# Reading a minibinder interface on an SRPBCC family protein

The starting design is a 73-residue minibinder that lays two helices against its target, an SRPBCC family protein from Actinomycetes. All structures and binding effects described here are computed, and none has been measured.

Target sequence: MTRKLLVEVAGVVCAPVEQVWTAVLGDAPDHPMRTERGDHTVAYQGGWWYRGEWSVTPHAEGSTLLHRVYCVAGPYWAVALANKGFAGFGRRTRRSFAEGLAGIGERLGCATRLVQR

Starting binder sequence: MKKIIYLIIIFVLINKINYLYMQKIYYNKRKEKGDSKMIAPPEEFMYEFDEIQKKNFEIFMKLLKKELKKELQ

Co-folded model of the target and the binder:
């Protein structure tokens, strides 16, 4: 099954990559979840369609935090029907990301901002 | 044919109801901890919601197949 990108959202955290990465790992789910880790990357995969990916990379002002949500199961029409009741999934994901980004800024004592993309 | 349309509507509605109910539960859970440590929709939330949607879809497909067999008789 080819992954279909549903949402992509990014922000800048004015802190070193290692501090931001530690904060991302601190927000890891409490449940057993299929988890794939790489170099400053983590993916969490549910039992059906959901795959959420997080990565932290260097930025001139500190770090870029990137979040991507994929659909990894078919058929896509069934996933779309299951999600029809909360139209604006992308908008809700971006809003939640903005809240989480601000939370990281508070915990680290640094500025954060969303990236327009 | 009318029953198939009702099954589709019920599938959409049950997923919406489950979503809203889970949002309420997760809001209360975050409130009890006294802080939000979530970066996006909680990965725990997405895991649990994804599992519920899967179960709803499996039931929906089972009932849909049963209704299609009746329509062919």
């Amino acid at each position: 099954m080819t992954r279909k990108l549903l949402v992509e959202v990014a922000g800048v955290v004015c802190a070193p990559v290692e501090q931001v990465w530690t904060a991302v790992l601190g927000d890891a789910p409490d449940h057993p979840m299929r988890t794939e880790r790489g170099d400053h990357t983590v993916a969490y995969q549910g039992g059906w369609w959901y795959r959420g990916e997080w990565s932290v990379t260097p930025h001139a002002e500190g770090s870029t935090l990137l979040h991507r949500v994929y659909c990894v199961a078919g058929p896509y029409w069934a996933v779309a029907l299951a999600n029809k009741g909360f139209a604006g999934f992308g908008r809700r994901t971006r809003r939640s990301f903005a809240e989480g980004l601000a939370g990281i800024g508070e915990r680290l004592g640094c500025a954060t901002r969303l990236v327009q993309r | 044919m009318k029953k198939i349309i009702y099954l589709i509507i019920i599938f959409v509605l049950i997923n919406k109801i489950n979503y809203l109910y889970m949002q309420k539960i997760y809001y209360n859970k975050r409130k009890e901890k006294g802080d939000s440590k979530m970066i996006a929709p909680p990965e725990e939330f997405m895991y649990e919601f994804d599992e519920i949607q899967k179960k709803n879809f499996e039931i929906f497909m089972k009932l849909l197949k049963k209704e299609l067999k009746k329509e062919l008789q």

On the binder's first helix, Phe11, Val12 and Asn15 rest against the target helix carrying Leu81 and Ala82. The second helix covers more ground, running from the target's Asp27 and Phe97, past its Tyr50, to the loop holding its Trp48 and Trp49. Every edit is made in the binder, and each trial is compared with the running best, which at first is the starting design.

## 1. What does Y19F/F49L do?

The pair is predicted to be helpful and becomes the running best. Position 19, on the first helix, loses its hydroxyl but still lies against the target's Phe86 and Arg92. On the second helix, the smaller Leu49 keeps the old ring's contact with target Phe86. Both new side chains are nonpolar and suit an aromatic neighbour, but the unchanged partners do not explain the gain, and neither edit can be credited alone.

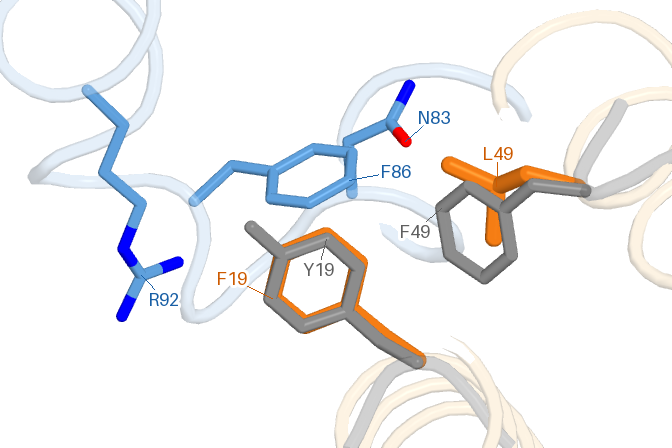
Y19F/F49L near target Asn83, Phe86 and Arg92, with old side chains in gray, new ones in orange and target residues in blue. Only one of the repeated predictions is pictured each time, with dashes for its possible hydrogen bonds; some don't hold up in repeat predictions, and the text doesn't count them.

## 2. How does V12D/M46P fare?

This design is far less likely to bind, by the model, and is dropped. Beforehand, binder Val12 touches the target's Leu81 and Lys84, and Met46 sits among its Trp49, Tyr50 and Phe89. Afterwards the binder cannot be placed reliably, so there are no new contacts to read. Aspartate brings charge to a greasy contact, and proline can break the second helix; either or both could be responsible.

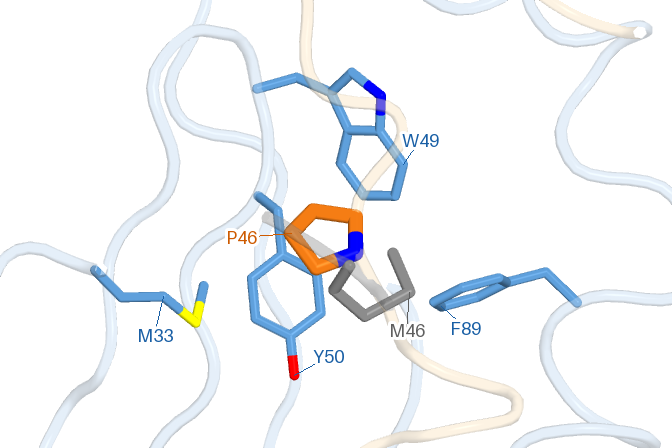
M46P with target Met33, Trp49, Tyr50 and Phe89.

## 3. What happens with M61Y?

M61Y is predicted to be harmless, with no gain, and the running best stands. Binder Met61, late in the second helix, only grazes target Trp77, and tyrosine does the same. The position seems too peripheral for a ring to add useful packing.

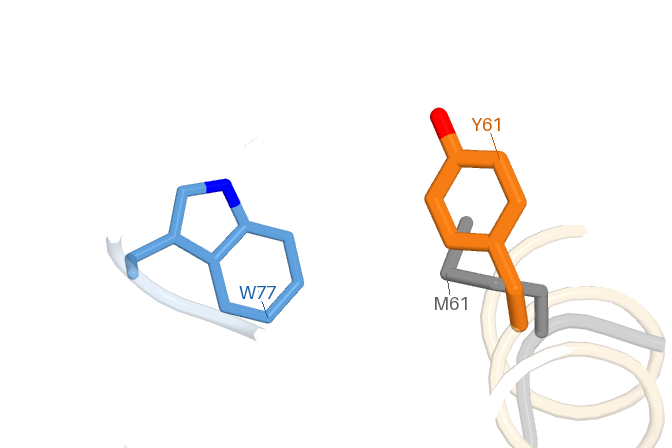
M61Y beside target Trp77.

## 4. What is the effect of P42Q?

The model finds this design more likely to bind, and it becomes the running best. Binder Pro42, early in the second helix, has no lasting hold on the target. Gln42 reaches the target's Trp54 and Thr93 and hydrogen-bonds to its Arg92 and Thr93. Elsewhere, binder Phe19 gains contact with target Gly88 and Phe89. The likely advantage is a side chain long enough to cross the gap, with an amide suited to the polar groups there. Removing proline may also let the helix settle differently.

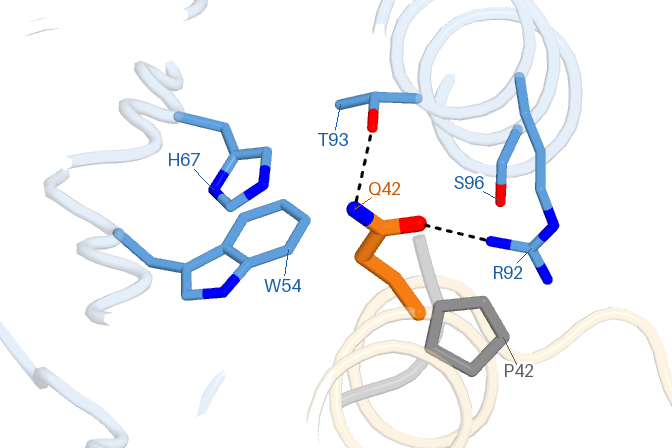
P42Q with target Trp54, His67, Arg92, Thr93 and Ser96.

## 5. What comes of Q53N?

Q53N is predicted to be very harmful and is discarded. Binder Gln53, on the second helix, lies against the target's Trp48 and Ala82 and hydrogen-bonds to its Trp49 and Asn83. Asn53 keeps the packing but loses those bonds. It carries the same amide on a chain one carbon shorter, which suggests that reach is crucial here.

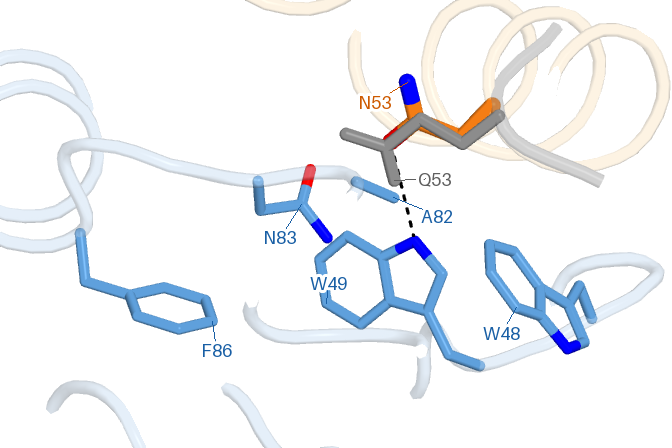
Q53N among target Trp48, Trp49, Ala82, Asn83 and Phe86.

## 6. How does the design respond to F11Y?

By the model, it is about as likely to bind as before, so Phe11 stays. Tyr11 preserves the first helix's contact with target Leu81 and Ala82, and also touches target Ala78 and hydrogen-bonds to its backbone. An added hydrogen bond need not improve a design, perhaps because the groups involved must give up water to form it.

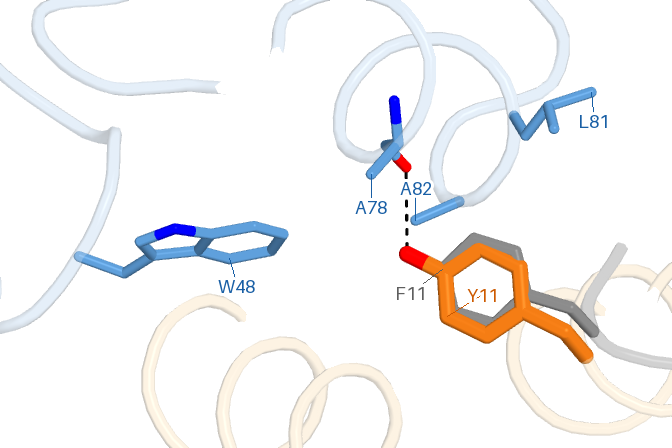
F11Y with target Trp48, Ala78, Leu81 and Ala82.

## 7. What does A40Y/F45Q do?

Together these edits make binding far less likely, by the model, and neither is kept. Near the start of the second helix, binder Ala40 uses its backbone to hydrogen-bond with target Asp27 and also touches target Pro29. Tyr40 retains only the Pro29 contact, possibly because its bulk holds the backbone away. Gln45, meanwhile, loses the contact that Phe45 makes with target Arg92. The two losses cannot be weighed separately.

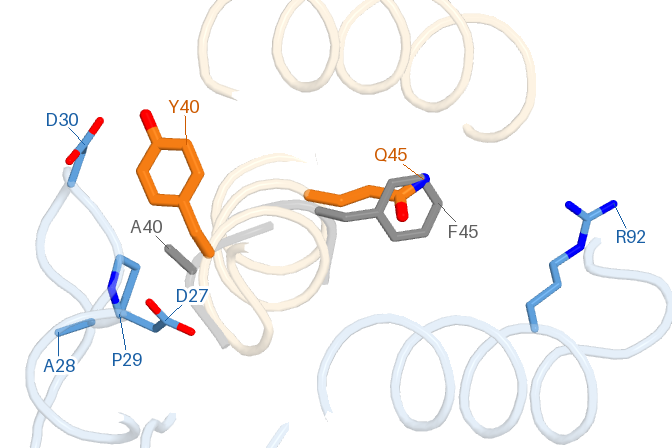
A40Y/F45Q with target Asp27, Ala28, Pro29, Asp30 and Arg92.

## 8. How does K37N/M46A fare?

The pair is predicted to be harmless but no improvement, and is left behind. In the loop between the binder's helices, Asn37 touches target Asp27 just as Lys37 does, despite losing the positive charge. Ala46 gives up methionine's contact with target Trp49 while staying against target Tyr50 and Phe89.

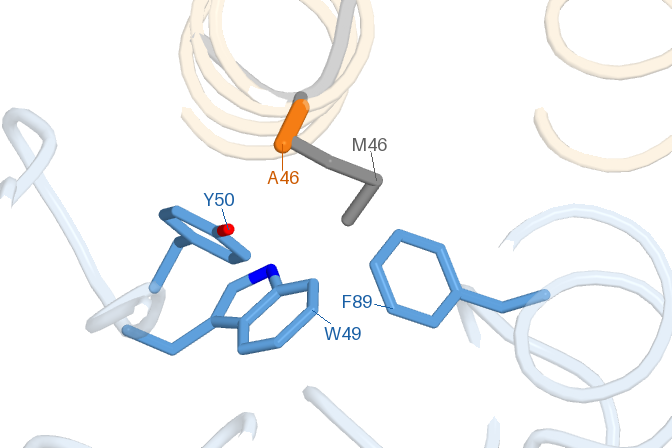
M46A, one edit of the pair, with target Trp49, Tyr50 and Phe89.

## 9. What about M46A alone?

Again the model sees no real change in the likelihood of binding, and Met46 stays. Ala46 loses target Trp49 and keeps Tyr50 and Phe89, while the binder's Phe45 and Leu49 now also reach Phe89. These neighbours may make up for the smaller side chain. The result suggests that the previous pair was not hiding a gain cancelled by a loss.

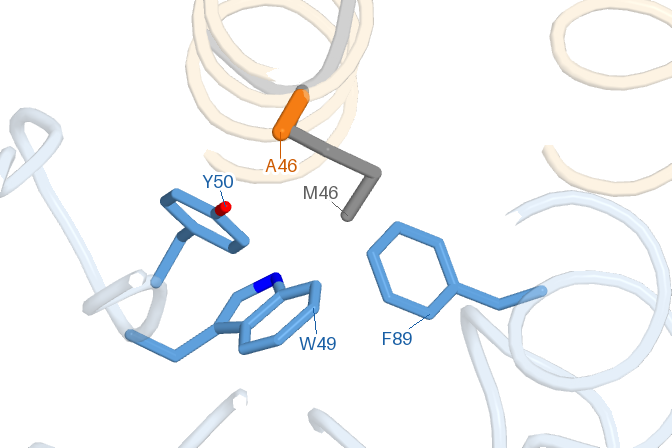
M46A as a single edit, beside target Trp49, Tyr50 and Phe89.

## 10. What happens with Q23E?

Q23E is predicted to be neutral and is not carried forward. Gln23, on the binder's first helix, leans on target Arg92, whereas Glu23 forms a salt bridge with target Arg95. The charges match, but one contact replaces another, and salt bridges open to water often contribute little.

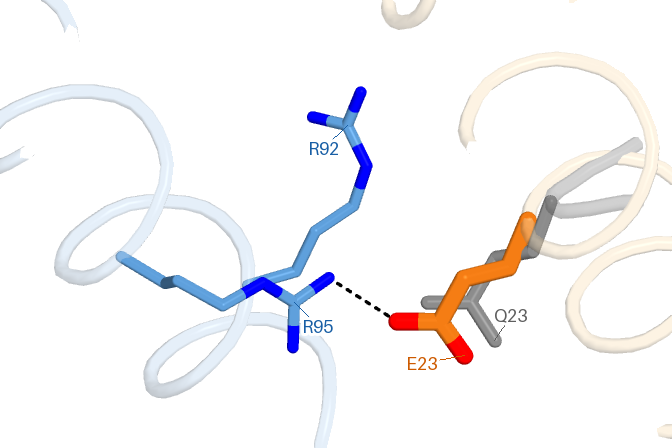
Q23E near target Arg92 and Arg95.

## 11. What is the effect of M38K?

The edit is predicted to be harmful, so the running best keeps Met38. At the start of the binder's second helix, this methionine fills a hydrophobic pocket lined by the target's Trp54, Leu65, Phe97, Gly100, Leu101 and Ile104, and its backbone hydrogen-bonds to target Asp27. Lys38 merely touches Asp27. Lysine is similarly long, but burying its charge is costly, which probably keeps it out of the pocket. A new salt bridge from binder Lys37 to target Glu106 does not make up the loss.

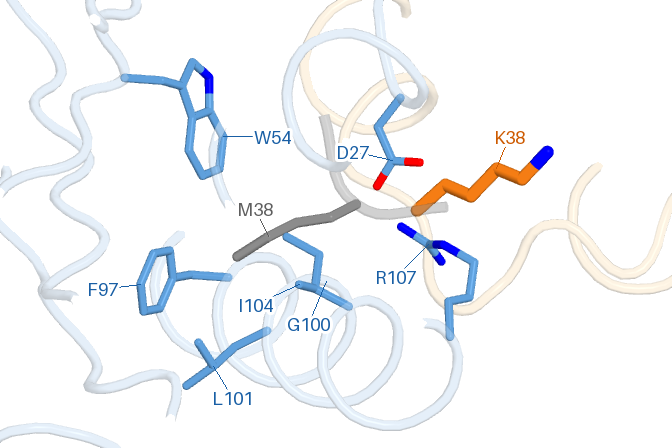
M38K with target Asp27, Trp54, Phe97, Gly100, Leu101, Ile104 and Arg107.

## 12. What comes of F11A/V12I?

The model makes this design much less likely to bind, and it is set aside. Ala11 no longer holds the target's Leu81 and Ala82, while Ile12 touches Leu81 as valine does. Further along the first helix, Asn15 loses target Ala82, and Phe19 loses target Gly88 and Phe89. Removing the ring is the more plausible cause, especially as tyrosine is tolerated at position 11, but neither edit is tested alone.

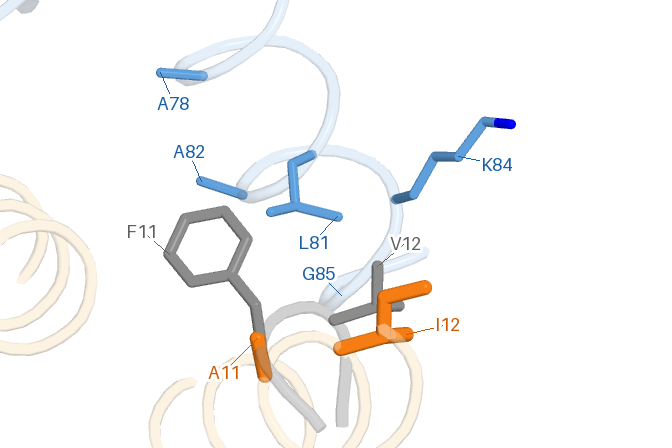
F11A/V12I with target Ala78, Leu81, Ala82, Lys84 and Gly85.

## 13. How does the design respond to E48D/K54E?

These second-helix edits are predicted to be harmless, though no better, and are not kept. Binder Asp48 hydrogen-bonds to target His31, which Glu48 simply rests against. Glu54 loses lysine's hydrogen bond to the backbone of target Gly47 but still lies along target Trp48. Both side chains can offer a short carbon stretch to that ring, which may explain why the charge reversal is tolerated in this pair.

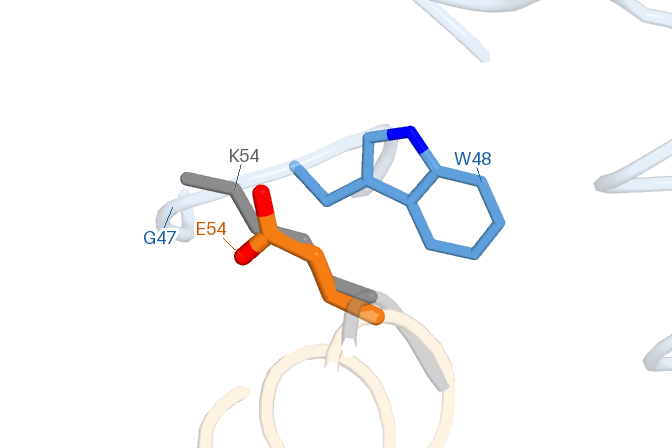
K54E beside target Gly47 and Trp48.

## 14. What does I39Y do?

With I39Y the design is less likely to bind, by the model, and Ile39 is retained. Early in the binder's second helix, the isoleucine fits against the target's Val24, Asp27 and Trp54, with its backbone hydrogen-bonded to Asp27. Tyr39 still touches Asp27 and Trp54 but loses Val24 and the hydrogen bond. A long, flat ring seems to fit this spot less well than a compact, branched side chain.

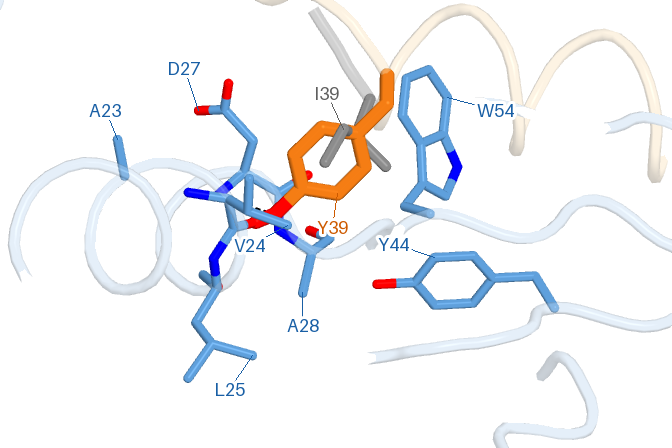
I39Y with target Ala23, Val24, Leu25, Asp27, Ala28, Tyr44 and Trp54.

## 15. How does M46N fare?

Predicted binding stays about level, and the running best is unchanged. Binder Asn46 loses target Trp49, keeps Tyr50 and Phe89, and adds a hydrogen bond to Tyr50. Nearby, binder Gln42 trades its hydrogen bonds with target Arg92 and Thr93 for bonding to target His67, so its exact partners appear flexible. Since both alanine and asparagine serve at position 46, methionine's hydrophobic bulk seems dispensable.

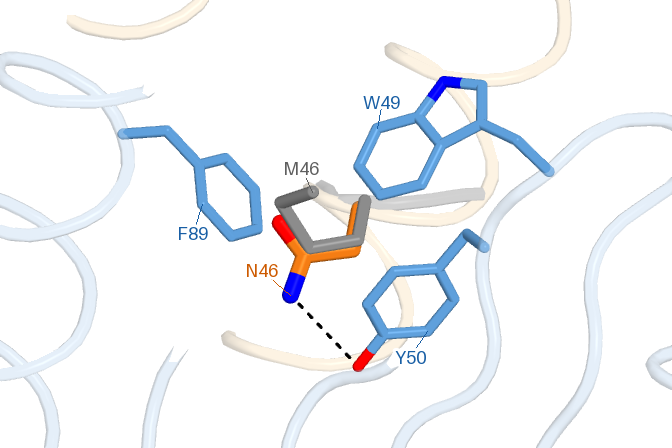
M46N with target Trp49, Tyr50 and Phe89.

## 16. What happens with E48S?

E48S is predicted to be harmless, without benefit, and is not adopted. Binder Glu48 rests on target His31, while the shorter Ser48 makes no lasting contact. Together with the tolerance for aspartate, this suggests that position 48 contributes little.

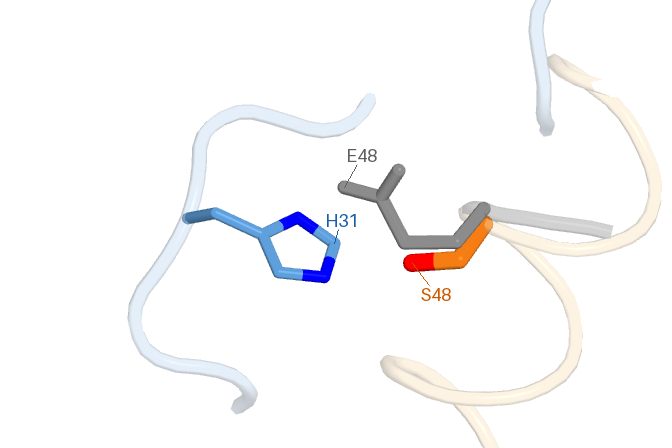
E48S near target His31.

## What this target wants from a binder

The best design overall carries Y19F/P42Q/F49L, from trials 1 and 4. By the model, it is far more likely to bind than the starting design, and its interface is predicted with confidence.

Final binder sequence: MKKIIYLIIIFVLINKINFLYMQKIYYNKRKEKGDSKMIAPQEEFMYELDEIQKKNFEIFMKLLKKELKKELQ

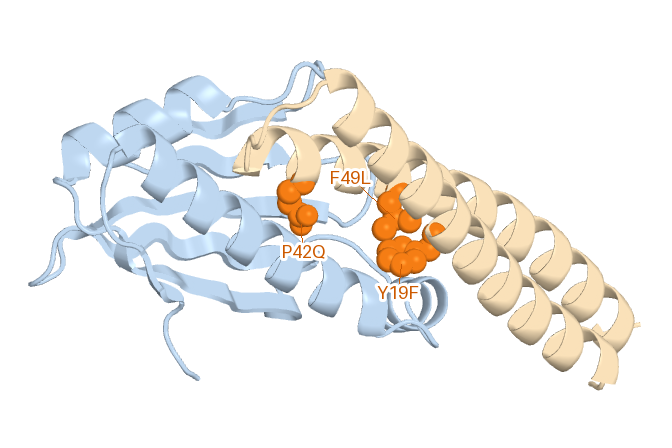
The whole final complex, with the target in pale blue, the binder in pale orange and the side chains that differ from the start as orange spheres.

At the start of the binder's second helix, the predictions favor a hydrophobic side chain at 38 to fill the pocket around target Phe97, and a compact, branched one at 39. Small Ala40 fits beside target Asp27, though it was changed only in a pair. They also favor glutamine at 42, facing target Arg92 and Thr93, and at 53, reaching target Trp49 and Asn83. Binder Glu43 and Asp50 hydrogen-bond to the target's Tyr50 region and look important, but were never varied.

On the first helix, the predictions favor an aromatic ring at 11 against target Leu81 and Ala82, with Phe19 favored in combination with Leu49 on the second helix. Binder positions 23, 37, 46, 48, 54 and 61 accept some substitutions without predicted gain.

The predictions argue against lysine at 38, tyrosine at 39 and a shortened amide at 53, as well as the pairs V12D/M46P, A40Y/F45Q and F11A/V12I. Overall, they favor keeping the pocket filled and the polar side chains within reach of their partners, since an extra hydrogen bond or salt bridge elsewhere often brings no predicted benefit.